User: How does this 79-residue minibinder sit on its target, the GIY-YIG domain of UvrABC system protein C from Staphylococcus epidermidis?

Starting design: MSKEARRLQREIDKKKKQLDEAIDELERLLKEDAKKQKEEAGGAKRYLVKPSAETLRVFQRILRLFRKIQRLERELAAQ

Target: LEPGCYLMKDRNDQVIYVGKAKRLRNRLRSYFTGAHDAKTTRLVGEIRNFEFIVTSSETESLLLELNLIKQYQPRYNI

Modelled complex:
């Protein structure tokens, strides 16, 4: 995948989780290896859609991630 | 292991394999979506990629498989 960020959205189109694109595959795989994690289970149950923002570099994707977390205050980000 | 526990474990294993295959397919589709929308973005350094309808269908299938696996694992634990 191109460098960038994914934004997971709930039924009300609210951003509930932000992550870096390079981690998306591993994040999805971790769901079935950690299937009894209550926080992850709630997150997955609320997700309805997602979007992806491409950046020109991994460094820019890190900065974008921080800015998106500050902007949206997603419920499932630390 | 009881007969019911064995049945549940086989179903869990089947769904986990289907989930893994769906994740591979999602990554492939996202690469295609990004490639098409890179051309539409005209060389922009930052651009939004909306998942295609096909990508969203595979994504929703992943979510359904995850929920099914969790239900089956809870049933297995109750054996």

Reply: The binder's first helix lies against target Leu28 and Phe32 and forms salt bridges with target Arg25 and Arg29. A short strand pairs with the backbone of target Phe52 and Val54, and the second helix covers target Val44, Ile47 and Phe50. All structures and binding effects described here are computed predictions, not laboratory measurements.

User: What does Leu19→Val do?

Reply: It ranks about level with the start, which stays in place. Both side chains reach target Phe32 from the first helix, so the shorter one appears sufficient.

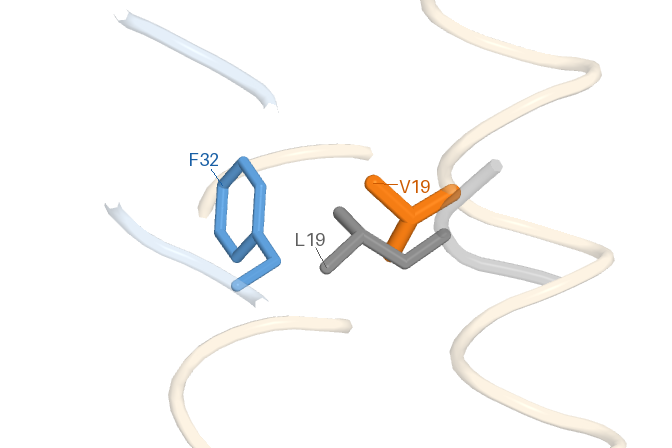
Leu19→Val beside target Phe32, with the old side chain gray, the new one orange and target residues blue. Only one of the repeated predictions is pictured each time, with dashes for its possible hydrogen bonds; a bond that most other predictions lack is treated as absent in the text.

User: And Glu27→Tyr/Phe59→Leu?

Reply: The ranking hardly moves, and neither edit is kept. In the first helix, Tyr27 trades a salt bridge with target Arg25 for contact with target Leu1 and a hydrogen bond to the backbone of target Ala21. In the second, Leu59 holds target Asn49 and Phe50 but loses target Met8 and Ile47. Gains and losses may cancel.

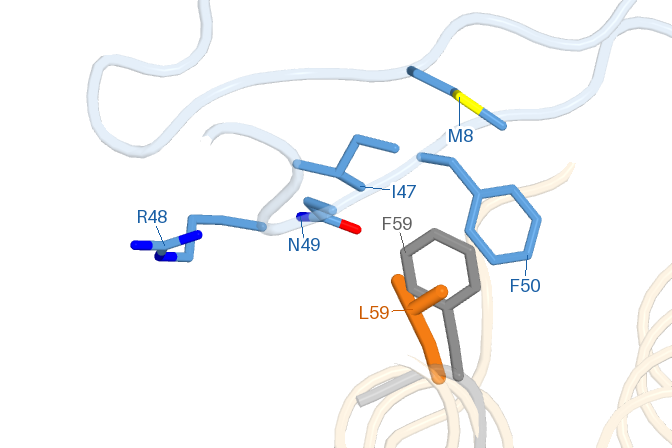
Phe59→Leu with target Met8, Ile47, Asn49 and Phe50.

User: What about Lys16→Met?

Reply: This variant roughly ties with the start and is set aside. Methionine rests on target Phe32 as lysine does, suggesting that this first-helix contact needs no charge.

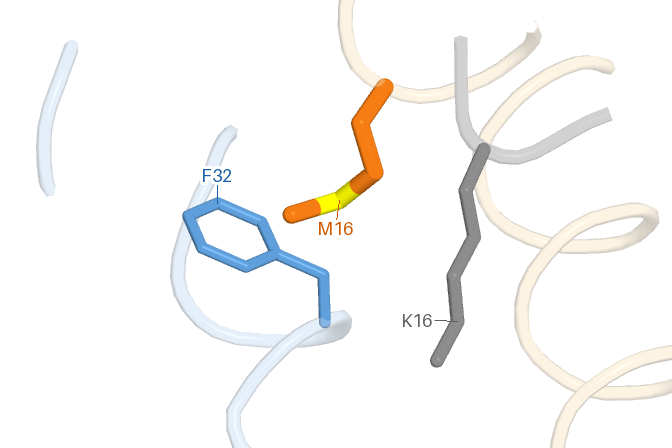
Lys16→Met next to target Phe32.

User: How does Lys31→Trp/Arg46→Asn fare?

Reply: It ranks lower than the start. Lys31, in the first helix, only grazes target Leu1, whereas tryptophan lies against target Glu2. In the loop before the strand, Asn46 leaves target Ile53 for target Thr55 and hydrogen-bonds to the backbone of target Ser56, while binder Lys45 loses its own backbone bond there. Either edit could be responsible.

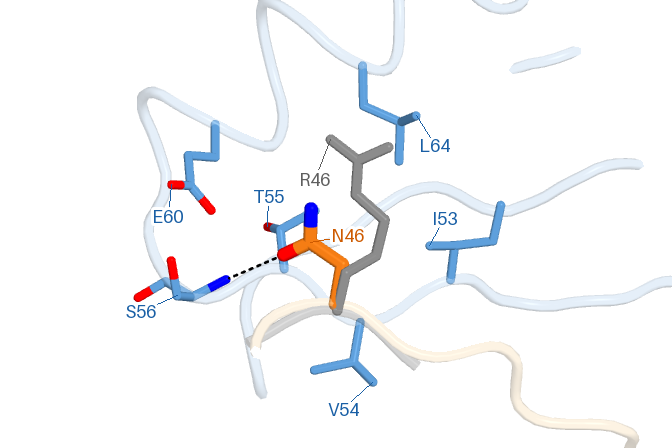
Arg46→Asn with target Ile53, Thr55 and Ser56.

User: What happens with Arg67→Leu?

Reply: It ranks higher and becomes the best design so far. Arg67, in the second helix, puts a positive charge close to target Arg48. Leucine removes that pairing and settles against target Val44, which binder Leu63 now touches too. Relief of repulsion is a likely reason, perhaps helped by the added packing.

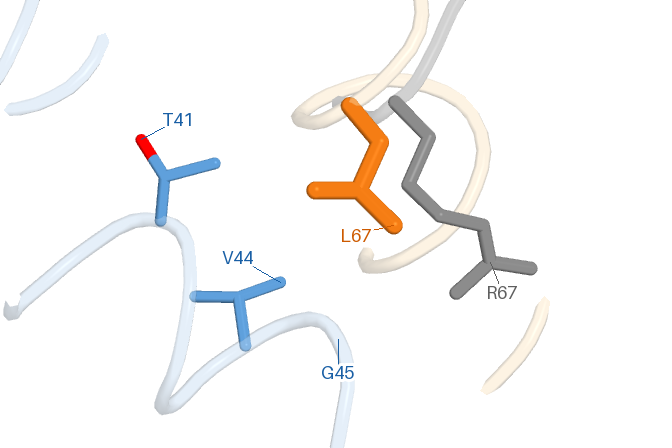
Arg67→Leu near target Thr41, Val44 and Gly45.

User: On that design, what does Leu19→Met do?

Reply: The rank is essentially unchanged, so Leu19 stays. Methionine reaches target Tyr31 as well as Phe32, but the wider contact brings no evident benefit.

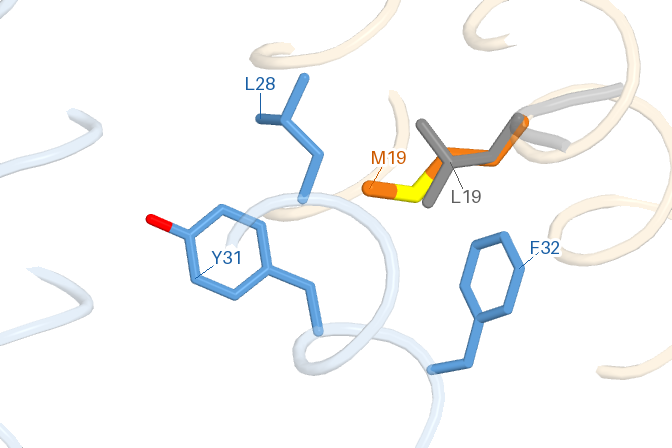
Leu19→Met with target Leu28, Tyr31 and Phe32.

User: And Leu67→His?

Reply: It ranks alongside the best design so far, which keeps Leu67. Histidine also touches target Val44 and is mostly uncharged at neutral pH. That such different residues do equally well suggests that losing arginine's charge matters more than having leucine itself.

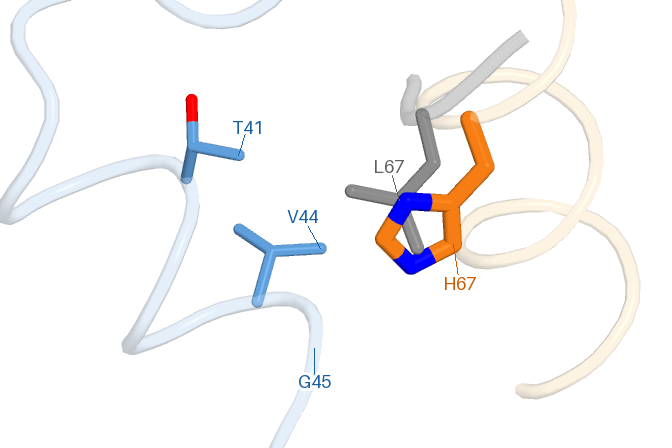
Leu67→His near target Thr41, Val44 and Gly45.

User: What comes of Ile23→Trp/Lys50→Arg?

Reply: This variant ranks slightly higher, and both edits carry forward. In the first helix, Trp23 keeps isoleucine's contacts with target Arg25 and Leu28 and exchanges target Arg29 for Leu24. Nearby, binder Asp20 gains a salt bridge and a backbone hydrogen bond with target Arg25. Arg50, in the loop after the strand, preserves lysine's salt bridge to target Glu51. The contacts change more around the tryptophan, but this pair alone cannot assign credit.

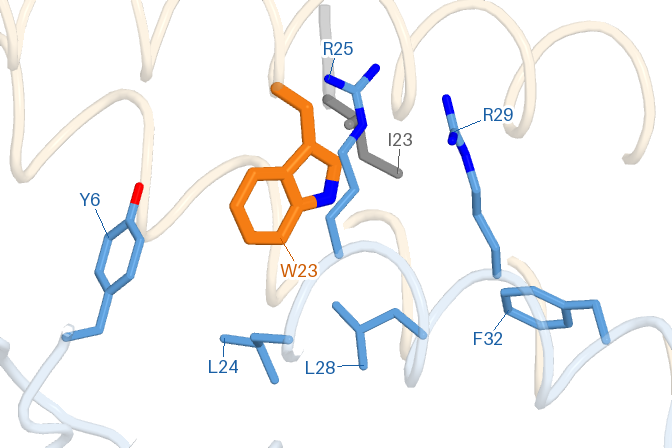
Ile23→Trp among target Leu24, Arg25, Leu28 and Arg29.

User: How about Lys45→Glu/Val49→Met?

Reply: The pair ranks lower and is dropped. Glu45 stays against target Ser56 and adds a backbone hydrogen bond to it, while Met49 retains valine's strand pairing and packing with target Phe52. Those contacts do not explain the decline, though elsewhere binder Leu26 loses target Phe50 and binder Leu30 loses target Phe52.

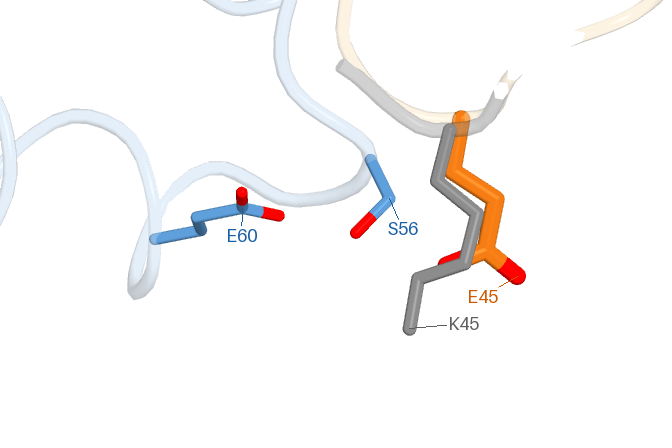
Lys45→Glu with target Ser56 and Glu60.

User: And Lys45→Phe/Leu63→Val?

Reply: It ranks lower than the best design so far. Phe45 also gains the backbone bond to target Ser56. In the second helix, the shorter Val63 keeps target Val44 but no longer reaches target Ile47, and binder Gln70 loses hydrogen bonds to target Tyr31 and Thr41. A looser second helix is plausible, although the edits are not separated.

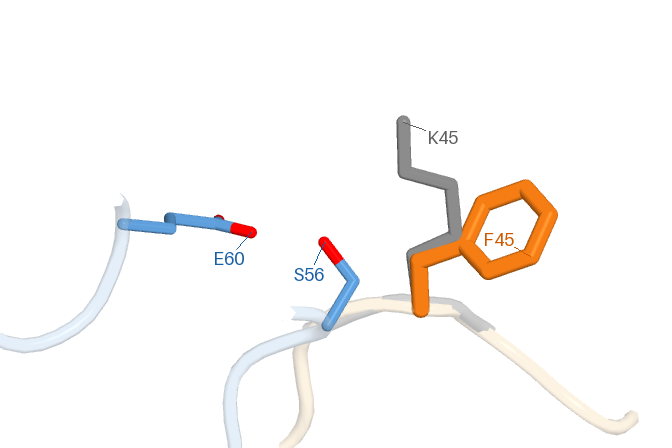
Lys45→Phe with target Ser56 and Glu60.

User: What does Pro51→Met/Phe66→Asp do?

Reply: It ranks far lower. Phe66, in the second helix, nestles among target Leu28, Tyr31, Phe32 and Val44, and of these aspartate retains only Phe32. A charge in such nonpolar surroundings is probably costly, since it must shed water without a partner. Met51 keeps target Phe50 and adds target Asn49, but replacing proline may also loosen that loop.

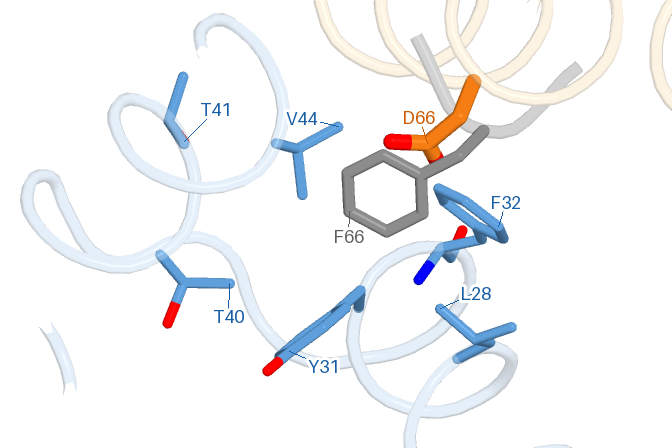
Phe66→Asp among target Leu28, Tyr31, Phe32 and Val44.

User: What about Leu26→Met?

Reply: There is no real change in rank, and the edit is not kept. This first-helix side chain shifts from target Phe50 to target Tyr6, apparently an even trade between aromatic neighbors.

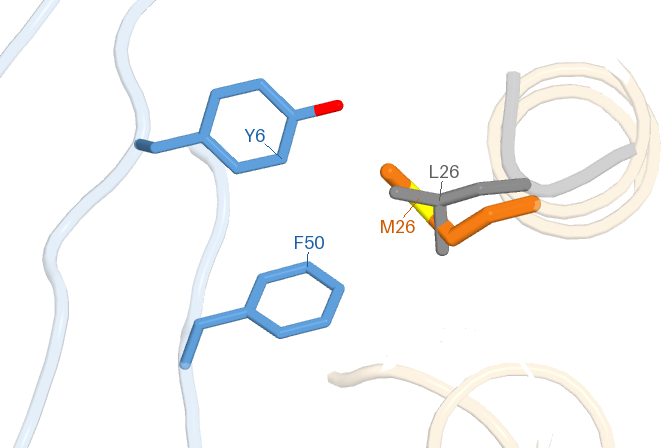
Leu26→Met with target Tyr6 and Phe50.

User: And Trp23→Ile?

Reply: Restoring isoleucine ranks lower, so Trp23 stays. The contact with target Leu24 disappears, as do the bonds from binder Asp20 to target Arg25. Because binder Arg50 remains, this variant isolates the tryptophan's contribution. Its broad ring probably fills this surface better.

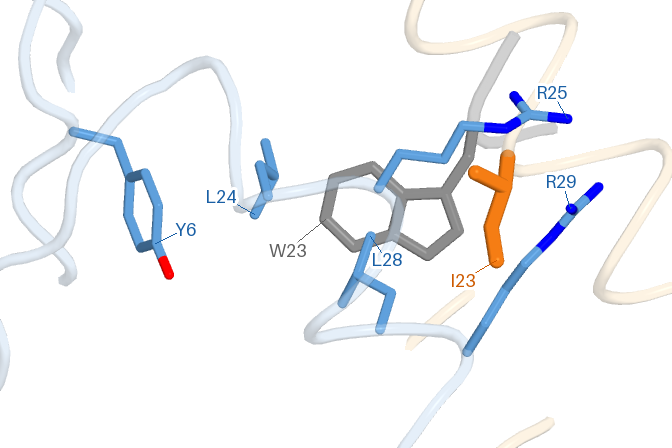
Trp23→Ile among target Leu24, Arg25 and Leu28.

User: How does Thr55→Val/Leu63→Ile do?

Reply: It ranks lower, and neither edit carries forward. In the second helix, Val55 sits against target Phe50, which threonine only brushes. Ile63 keeps target Val44 but loses target Ile47, just as valine does. Both branch close to the backbone and may lack leucine's reach, though neither appears without a second edit.

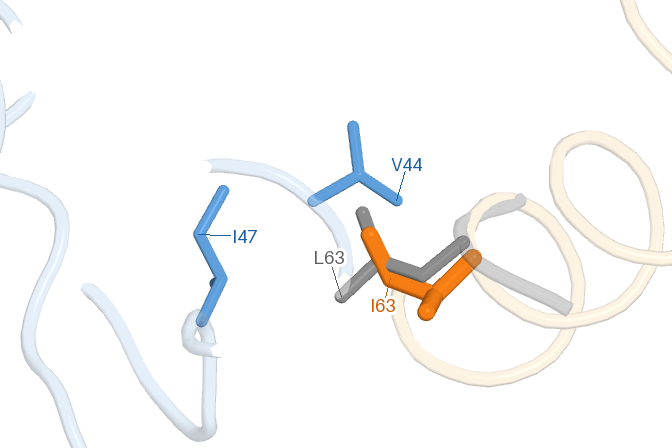
Leu63→Ile beside target Val44 and Ile47.

User: What happens with Val49→Met/Phe66→Val?

Reply: This variant ranks lower than the best design so far. Met49 still pairs with target Phe52, and Val66 touches the same target residues as phenylalanine, so the direct partners offer no explanation. Valine may fill the space less fully, or methionine may suit the strand poorly. Binder Asp20 also loses its bonds to target Arg25.

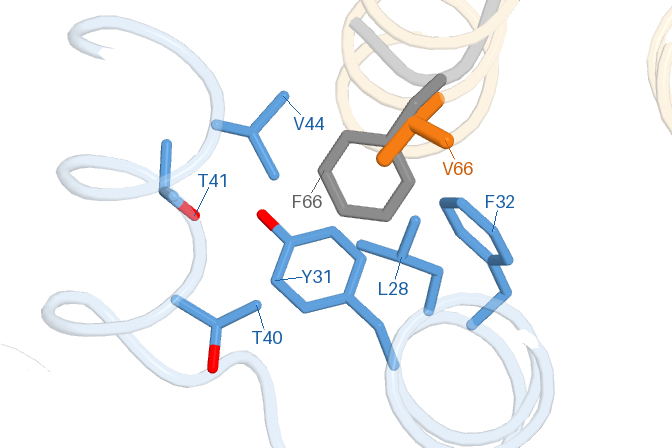
Phe66→Val among target Leu28, Tyr31, Phe32 and Val44.

User: And Leu26→His?

Reply: It ranks slightly higher, making it the best design so far. Histidine keeps leucine's contact with target Phe50 while also touching and hydrogen-bonding to target Tyr6. Leucine and methionine each reach only one of these rings, so spanning both with an added polar bond may explain the small gain.

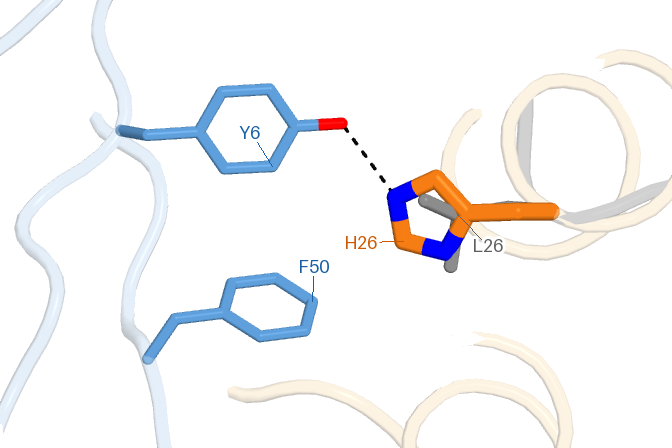
Leu26→His with target Tyr6 and Phe50.

User: What does Leu56→Trp/Gln70→Asp do?

Reply: The pair ranks slightly higher, and both second-helix edits are kept. Trp56 extends leucine's contact with target Asn49 and Phe50 to target Ile47 and Arg48. Asp70 keeps the hydrogen bond to target Tyr31 but gives up target Thr41, while binder Phe66 gains target Thr40 and Thr41. The benefit could come from either edit.

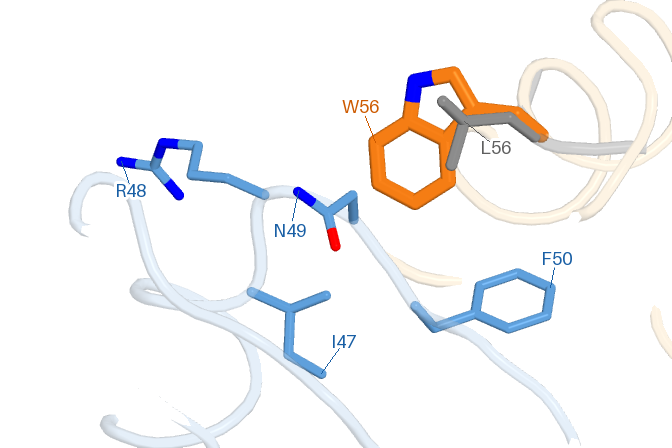
Leu56→Trp along target Ile47, Arg48, Asn49 and Phe50.

User: How about Lys31→Ile/Trp56→His?

Reply: It ranks about the same and is not adopted. Ile31 rests on target Leu1, which lysine only skims. His56 replaces tryptophan's broad packing with a hydrogen bond to the backbone of target Arg48, and binder Gln60 bonds there too. These gains may offset the lost packing.

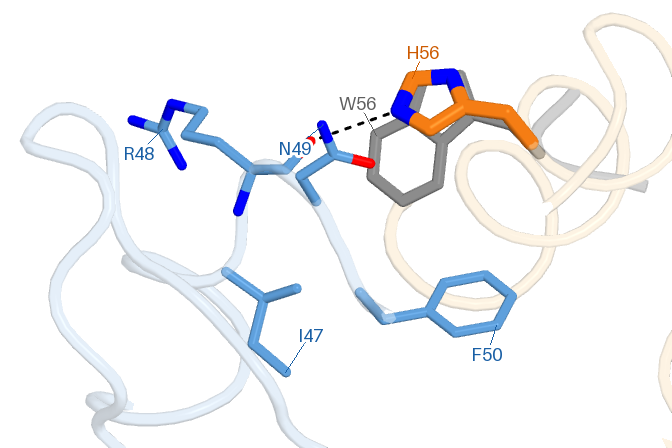
Trp56→His along target Ile47, Arg48, Asn49 and Phe50.

User: Which design is best overall?

Reply: The one carrying Ile23→Trp/Leu26→His/Lys50→Arg/Leu56→Trp/Arg67→Leu/Gln70→Asp. It ranks far higher than the start, and its interface is predicted with confidence.

Final design: MSKEARRLQREIDKKKKQLDEAWDEHERLLKEDAKKQKEEAGGAKRYLVRPSAETWRVFQRILRLFLKIDRLERELAAQ

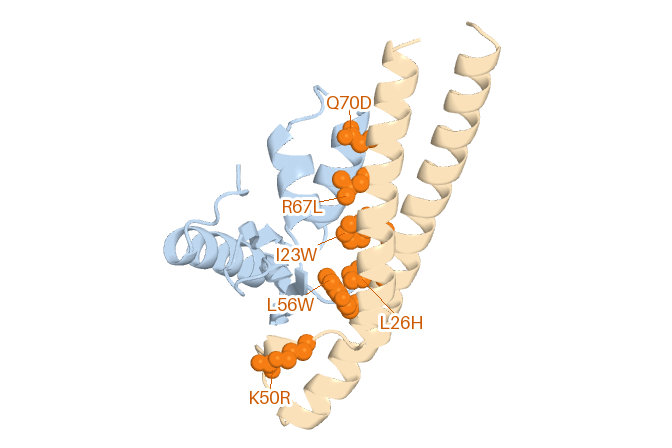
The final complex, with the target pale blue, the binder pale orange and side chains that differ from the start as orange spheres.

User: What does this target want from a binder?

Reply: The predictions favor two helices covering its nonpolar surface, with binder Tyr47 and Val49 pairing along the backbone of target Val54 and Phe52. On the first helix, they favor a large aromatic at 23 against target Leu24 and Leu28 and, modestly, histidine at 26 between target Tyr6 and Phe50. Acidic binder residues at 20, 24 and 27 complement target Arg25 and Arg29.

On the second helix, the favored design has an uncharged residue at 67 against target Val44, leucine at 63 reaching target Ile47, and phenylalanine at 66 among target Leu28, Tyr31 and Phe32. Binder Trp56 and Phe59 cover target Phe50, though both can be replaced in paired edits without evident cost, and binder positions 16 and 19 tolerate the nonpolar swaps tried.

The predictions argue against a positive charge at binder position 67, near target Arg48. On the less certain evidence of paired edits, they also disfavor methionine at 49, valine or isoleucine at 63, and valine or especially aspartate at 66.